Mutating a nanobody against an ArsR-type protein

The target was an HTH arsR-type domain-containing protein from Caldisericota, or possibly one domain of it: MKEAKEVFNVLSSELSIRILRLVVGRGEPVCVCEFATALERPSYEISKSLKQLRKISFLCSKRRGKYNYYSVQKINDAAKAVVFDVVAKLKDEIFKEDLNRFVKEVCSVKKR

The starting binder was a nanobody of 112 residues: EVQLVESGGGLVQAGGSLRLSCVASGIDISTSSLAWYRQPPGNERDWVATILLDYTNYADSVKGRFTVSRDNAKNTLYLQMNSLEPEDTATYYCWDVIKQIWGQGTLVTVSS

The two are predicted to dock like this:
């Protein structure tokens, strides 16, 4: 029960859902500033949501040069996989708008 | 249980066209996030294009030349490749973004 509660708590966040949909719709790894540009949110909010999504094993990260890139993690838990699949099938105009705003290689980020 | 099988690769002259197919079983491609990747000889796999629902997006290097589409009745994903260049020579893979399942690939060779 505790693990399932955590998954739904994370997914109650609009930002977390938009992050997942952007990664799934892009089909390639995404860095923090690319998320920030596409979702029109500050990088610190993005980083916080990414940490939560990693904690529930929906996303993983790899360092590539200067930046951390986030991609879909293989989900071995069958119930989590179904929940993730449901998120990927949600329909909302915001998801199309997020994808349309995406600009690759904006990650010349000066970290603070 | 989920399988992706690519076909349609071959030798083609620069400026030519080729259509790749990816036949899926065990999933319904009408609601899947599916991508094309390519692996040039001696290099890593590079993202080419993704389709999710009615949204598509493309790598800059192929925009305007390649088109991803699907035929839901045949449960088949397509990649139409036009104005081919020698740099497009690669093994092409289809990939289920969420389930993280690769096809076996189909080789495309573009001669000058």
């Amino acid at each position: 029960m505790k693990e399932a509660k955590e998954v739904f708590n994370v997914l109650s966040s609009e930002l977390s859902i938009r992050i997942l949909r952007l990664v799934v719709g892009r089909g390639e790894p995404v860095c923090v500033c690319e998320f920030a540009t596409a979702l029109e949110r500050p990088s610190y909010e993005i980083s916080k949501s990414l940490k939560q999504l990693r904690k529930i094993s929906f996303l993983c990260s790899k360092r590539r040069g200067k930046y951390n890139y986030y991609s879909v993690q293989k989900i071995n838990d069958a119930a989590k996989a179904v929940v993730f699949d449901v998120v990927a099938k949600l329909k909302d105009e915001i998801f199309k708008e997020d994808l349309n705003r995406f600009v690759k290689e904006v990650c010349s980020v000066k970290k603070r | 249980e989920v399988q992706l099988v690519e076909s349609g690769g071959g030798l083609v002259q620069a400026g030519g066209s080729l259509r790749l197919s990816c036949v899926a079983s065990g999933i319904d491609i009408s609601t899947s996030s599916l991508a094309w990747y390519r692996q040039p000889p001696g290099n890593e796999r590079d993202w080419v294009a993704t389709i999710l629902l009615d949204y598509t997006n493309y790598a800059d290097s192929v925009k305007g030349r390649f088109t991803v589409s699907r035929d839901n009745a045949k449960n088949t994903l397509y990649l139409q490749m036009n104005s081919l260049e020698p740099e497009d020579t690669a093994t092409y893979y289809c990939w289920d973004v969420i389930k993280q399942i690769w096809g076996q690939g189909t080789l495309v060779t573009v001669s000058s």

The site centred on the target's Val24 and Gly25, at the end of a helix, and the loop from Arg26 to Glu28 that followed. The nanobody met this stretch with Ser33 in CDR1, Thr50, Leu52 and Asn57 in CDR2, Val97 in CDR3, and the framework residues Tyr37 and Trp47. CDR3 also reached the target's Val72, Lys74, Phe84 and Ala88, while CDR2 extended to its Lys91, Lys96 and Leu99. Residues are numbered sequentially along each chain, without an antibody numbering scheme.

All structures and binding effects here were computed, and none was measured. Each step mutated the incumbent, the best nanobody so far, and was compared with it.

The first step put aspartate in place of Thr50, and predicted binding was much weaker. The threonine had hydrogen-bonded to the backbone of the target's Arg26 and packed against that residue and Gly27. The variant could not be placed with confidence. Despite the nearby arginine, a carboxylate may have been costly to bury against the loop's backbone.

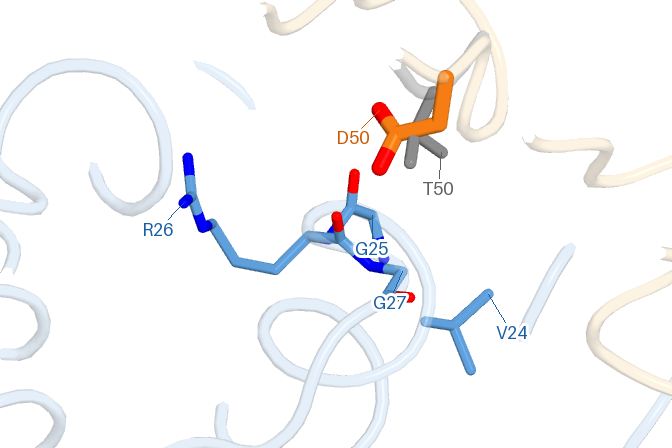
Aspartate in place of Thr50, overlaid on the incumbent's pose near the target's Val24 to Gly27, with the old side chain gray, the new one orange and target residues blue. These views use one predicted model apiece and draw its polar contacts as dashes; the discussion ignores those that don't recur across predictions.

Glutamate in place of Ser33, with leucine in place of Ile98, gave a large predicted loss. Ser33 had hydrogen-bonded to the backbone of the target's Val24, and Ile98 had packed against its Val24, Phe84 and Ala88. No reliable pose emerged. Either the longer, charged residue or the altered branching could have spoiled the fit.

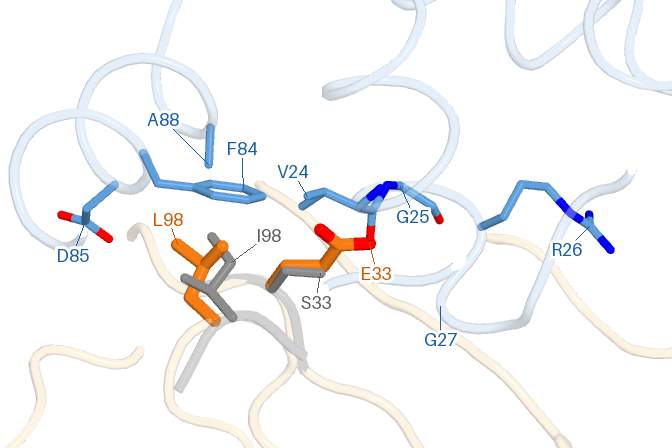
Glutamate at 33 and leucine at 98, overlaid on the incumbent's pose near the target's Val24, Phe84 and Ala88.

Next came arginine in place of Leu52 and tyrosine in place of Asp54, with a strongly negative predicted effect. Leu52 had rested on the target's Val24, and Asp54 had formed a salt bridge with its Lys96. The new pose was uncertain, but adding a positive charge and removing a negative one may have suited this lysine- and arginine-rich surface poorly.

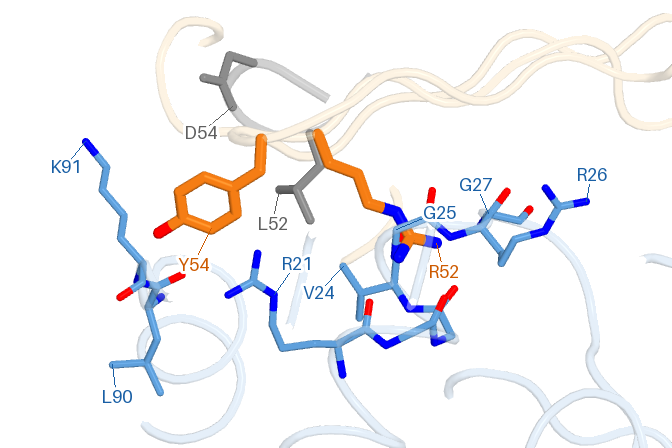
Arginine at 52 and tyrosine at 54, overlaid on the incumbent's pose near the target's Arg21, Val24 and Lys91.

Tryptophan in place of Leu53, together with threonine in place of Val97, was expected to reduce affinity. The tryptophan kept the leucine's contact with the target's Lys91, added Lys89 and hydrogen-bonded to the Ala88 backbone. Thr97 still touched the target's Val24 but lost Gly27, and the nanobody's Thr50 stopped packing on Arg26. The looser hold on that loop may have outweighed the new contacts.

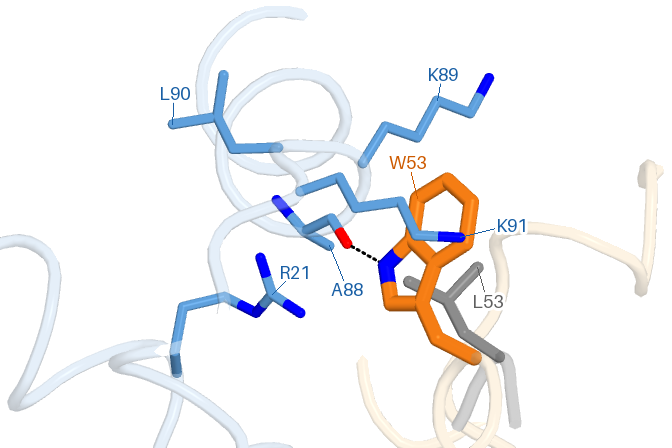
Tryptophan in place of Leu53, near the target's Ala88, Lys89 and Lys91.

With valine in place of both Thr50 and Ile98, predicted binding was far weaker, and the docking was unresolved. Valine resembles threonine in shape but lacks the hydroxyl for bonding to the target's Arg26 backbone. At 98 it offered one carbon fewer to the patch around the target's Phe84. Either could have mattered.

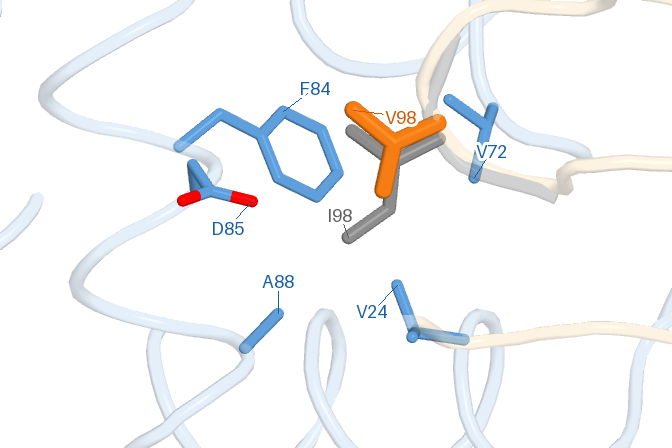
Valine in place of Ile98, overlaid on the incumbent's pose near the target's Val24, Phe84 and Ala88.

Valine in place of Thr50 was then paired with alanine in place of Leu52, for a predicted loss. This removed the hydroxyl beside the target's Arg26 and most of the side chain that had covered its Val24. With no dependable pose, the contacts could not explain why the loss was milder than in the previous step.

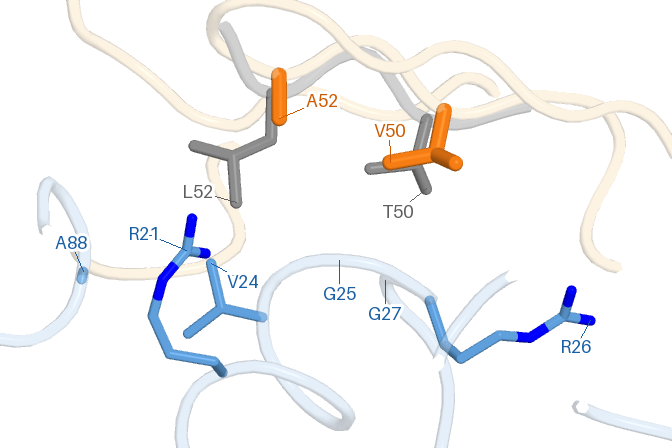
Valine at 50 and alanine at 52, near the target's Arg21 and Val24 to Gly27.

Methionine in place of Val97, on its own, was expected to reduce affinity sharply. The valine had fitted against the target's Val24 and Gly27, and the variant found no convincing arrangement. A long, flexible side chain probably needed more room than this spot offered.

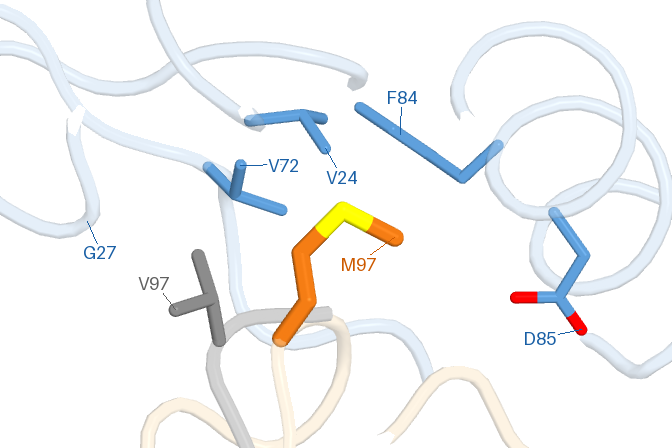
Methionine in place of Val97, near the target's Val24, Gly27 and Phe84.

A large predicted loss followed from serine in place of Ile98. The isoleucine had covered a nonpolar patch made of the target's Val24, Phe84 and Ala88. The variant's placement was unreliable, but a small, polar serine would presumably have buried little of that surface.

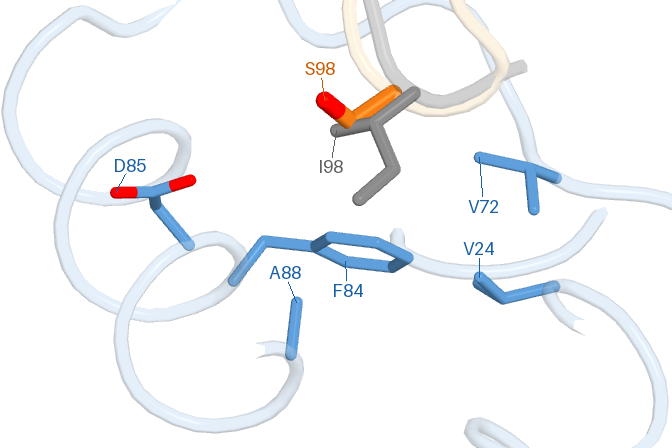
Serine in place of Ile98, near the target's Val24, Phe84 and Ala88.

For methionine in place of Asn57, the predicted effect was strongly negative. The asparagine had made hydrogen bonds to the target's Gly25 backbone and to Arg26. Methionine has no amide to supply them, which may be why no firm pose was found.

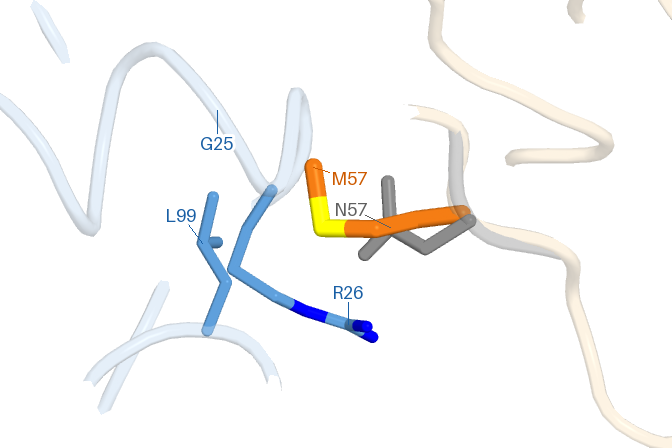
Methionine in place of Asn57, overlaid on the incumbent's pose near the target's Gly25, Arg26 and Leu99.

Asparagine in place of Asp54 and tryptophan in place of Ile98 made predicted binding much weaker. The first removed the charge that had paired with the target's Lys96. The second brought a large, rigid ring to the patch by its Val24 and Phe84, possibly crowding it. The pose was too uncertain to tell these effects apart.

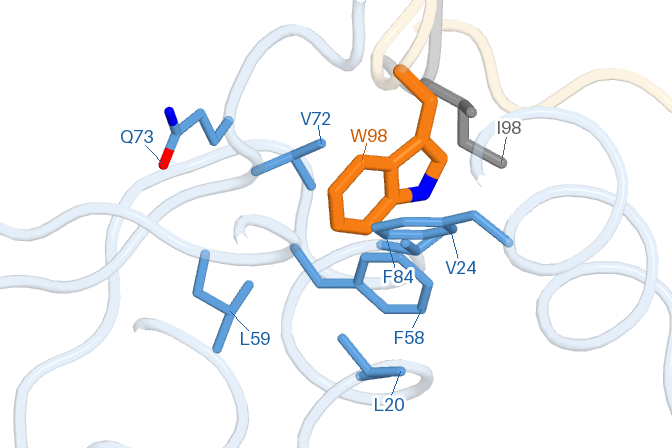
Tryptophan in place of Ile98, overlaid on the incumbent's pose near the target's Val24, Val72 and Phe84.

Arginine in place of Thr31, with leucine in place of Tyr55, produced a large predicted loss. Thr31 had leaned on the target's Lys89, while Tyr55 had packed on its Leu99 and hydrogen-bonded to that residue's backbone. No trustworthy pose remained. Repulsion between the arginine and Lys89 was one possible cause, though this step did not isolate it.

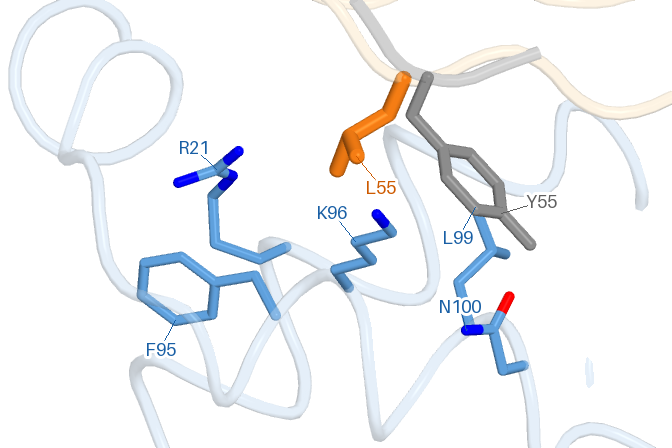
Leucine in place of Tyr55, near the target's Phe95, Lys96 and Leu99.

Arginine in place of Leu52, now alone, was expected to reduce affinity greatly. The leucine had packed on the target's Val24, and the variant did not settle into a clear pose. This mutation was therefore enough for a large loss, perhaps because it brought a positive charge close to the target's Arg21.

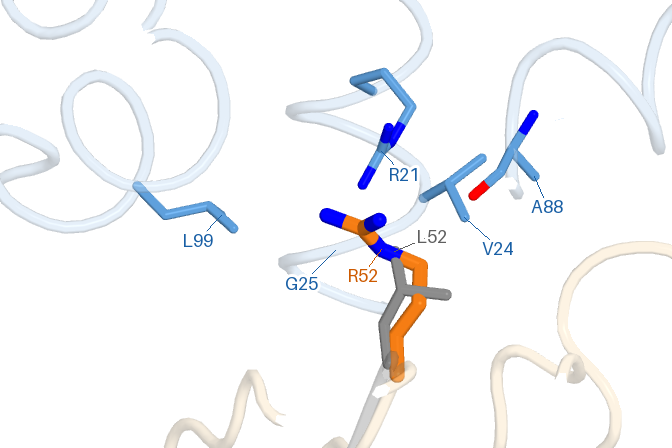
Arginine in place of Leu52, overlaid on the incumbent's pose near the target's Arg21, Val24 and Gly25.

With glycine in place of Leu53 and leucine in place of Asp54, the predicted effect was heavily negative. The pair removed the side chain that had packed on the target's Lys91 and the charge that had met its Lys96. Glycine may also have loosened CDR2, but the doubtful pose left the cause open.

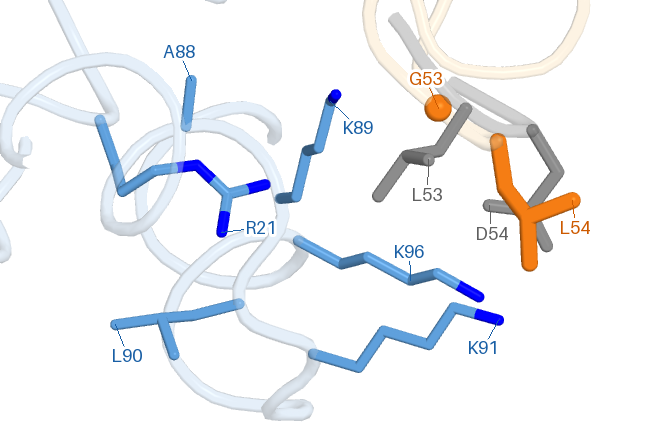
Glycine at 53 and leucine at 54, overlaid on the incumbent's pose near the target's Lys89, Lys91 and Lys96.

Phenylalanine in place of Leu52, with leucine in place of Tyr55, made predicted binding stronger. Phe52 kept the contact with the target's Val24 and extended it to Gly25, plausibly by laying its flat ring over the helix end. Leu55 still packed on the target's Leu99, without the tyrosine's hydrogen bond. Neither mutation could be credited alone, though Leu55 now looked less likely to have caused the earlier loss alongside Arg31. This variant became the incumbent.

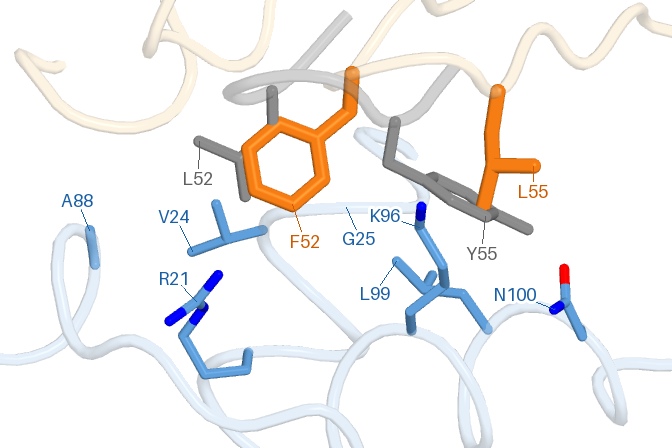
Phenylalanine at 52 and leucine at 55, near the target's Val24, Gly25 and Leu99.

Leucine in place of Ser33 brought a large predicted loss. The serine had sat against the target's Val24 and hydrogen-bonded to its backbone, and the variant gave no credible pose. As with glutamate earlier, the side chain may simply have been too big for so close an approach.

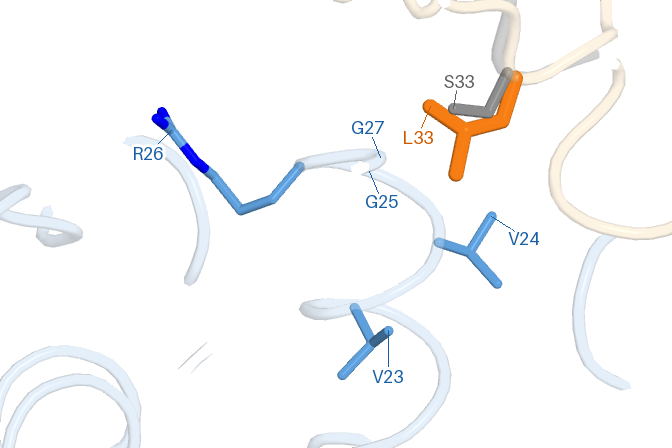
Leucine in place of Ser33, overlaid on the incumbent's pose near the target's Val23 to Gly27.

Alanine in place of Ser32 was expected to enhance affinity. Neither residue made steady contact with the target, so the contacts did not explain the result, although an effect on the shape of CDR1 was conceivable. The mutation joined Phe52 and Leu55 in the incumbent.

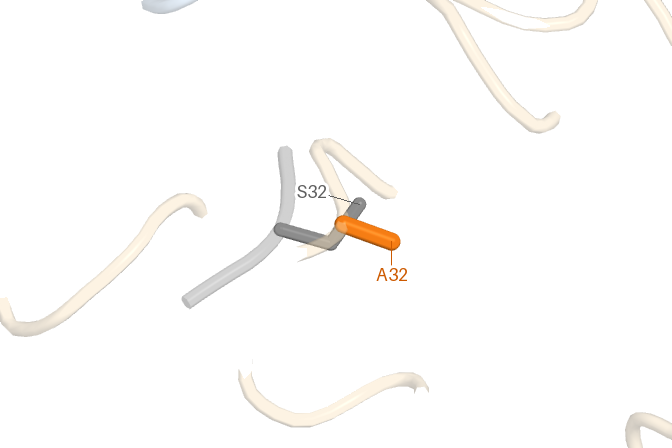
Alanine in place of Ser32, with no target residue close enough to be drawn.

Glycine in place of Thr50 and valine in place of Ile98 left predicted binding far weaker. Gly50 only grazed the target's Arg26, losing the threonine's hydrogen bond and packing. Val98 kept the target's Val24 and Phe84 and added Asp85 and Ala88. Elsewhere, the nanobody's Glu44 gained a salt bridge to the target's Lys62, and its Gln100 a hydrogen bond to the Lys74 backbone. However, its Tyr37 lost a hydrogen bond to the target's Gly27 backbone, and its Leu55 lost contact with Lys96. The pattern suggested a shifted pose in which gains elsewhere did not repay a poorer grip on the target's loop.

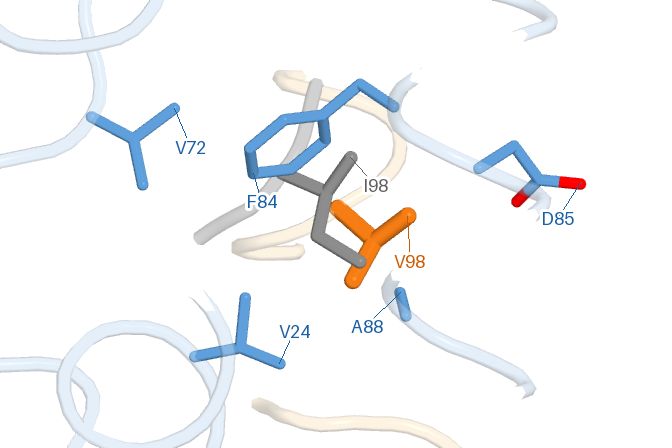
Valine in place of Ile98, near the target's Val24, Phe84, Asp85 and Ala88.

Valine in place of Ser33, with serine in place of Ile101, had a strongly negative predicted effect and no well-defined pose. Ile101 had only brushed the target's Lys74, whereas Ser33 had pressed against its Val24. Added bulk at 33 was the likelier cause, given the leucine result, though it was not isolated here.

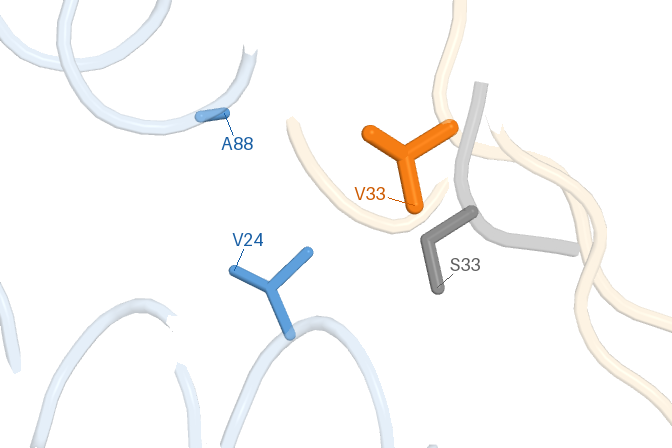
Valine in place of Ser33, near the target's Val24 and Ala88.

Asparagine in place of Phe52 and phenylalanine in place of Gln100 gave a predicted gain. Phe52 had been packing on the target's Arg21, Val24 and Gly25, and Asn52 instead hydrogen-bonded to Arg21 and the Ala88 backbone. Phe100 gave up the glutamine's hydrogen bond to the target's Val72 backbone but lay across Val72, Gln73 and Lys74. The nanobody's Thr31 gained packing on the target's Lys89, as its Tyr37 and Trp47 did on Gly27. Meanwhile its Ser33 lost contact with the target's Val24, and its Thr50 lost the bond to Arg26. The neutral amide and the broad ring may both have helped, but their shares were unknown. Both were kept.

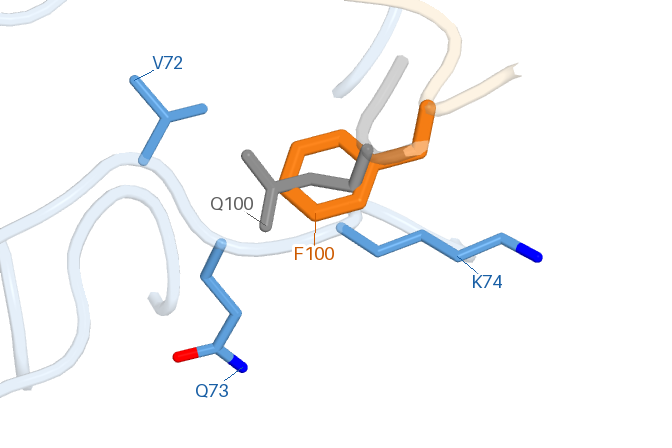
Phenylalanine in place of Gln100, near the target's Val72, Gln73 and Lys74.

That variant was the best overall, with Ala32, Asn52, Leu55 and Phe100. Its interface was modelled confidently, and its predicted binding was much stronger than that of the starting nanobody.

Its sequence was: EVQLVESGGGLVQAGGSLRLSCVASGIDISTASLAWYRQPPGNERDWVATINLDLTNYADSVKGRFTVSRDNAKNTLYLQMNSLEPEDTATYYCWDVIKFIWGQGTLVTVSS

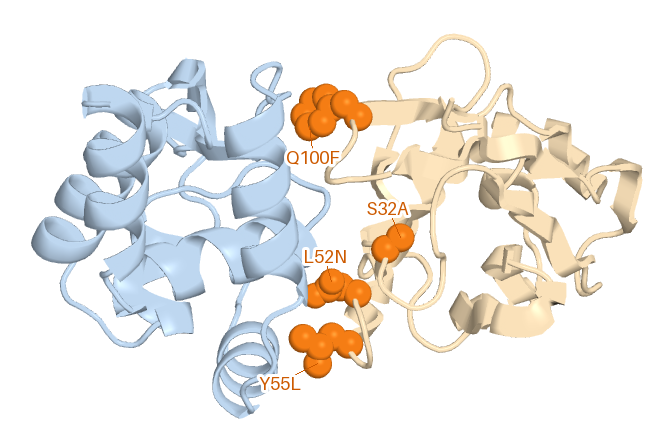
The whole final complex, with the target pale blue, the nanobody pale orange and the side chains that differ from the start as orange spheres.

The predictions favored a close fit around the target's Val24 to Glu28. The nanobody's Tyr37 and Asn57 supplied hydrogen bonds to the backbone there, while Trp47, Thr50 and Val97 packed against it. Serine at 33 and threonine at 50 were never bettered. Both lost their original hydrogen bonds in the final design, so their size and shape may have mattered more than those bonds.

Around this centre, the predictions favored isoleucine at the nanobody's position 98, against the target's Phe84 and Ala88, and accepted leucine at 55, against its Phe95, Lys96 and Leu99. The nanobody's Thr31 and Leu53 covered the target's Lys89 and Lys91. Position 52 did well with a neutral side chain that could either pack or hydrogen-bond near the target's Arg21, and position 100 with an aromatic ring over its Val72 to Lys74, though both findings came from paired mutations. Alanine was favored at 32, for reasons unknown.

The single mutations that the predictions disfavored were leucine at 33, aspartate at 50, arginine at 52, methionine at 57 or 97, and serine at 98. Every variant that replaced Asp54 also showed a predicted loss, though always alongside another mutation. Overall, the predictions favored compact residues against the target's central loop, medium-sized nonpolar ones on its hydrophobic patches, and no added positive charge near its Arg21.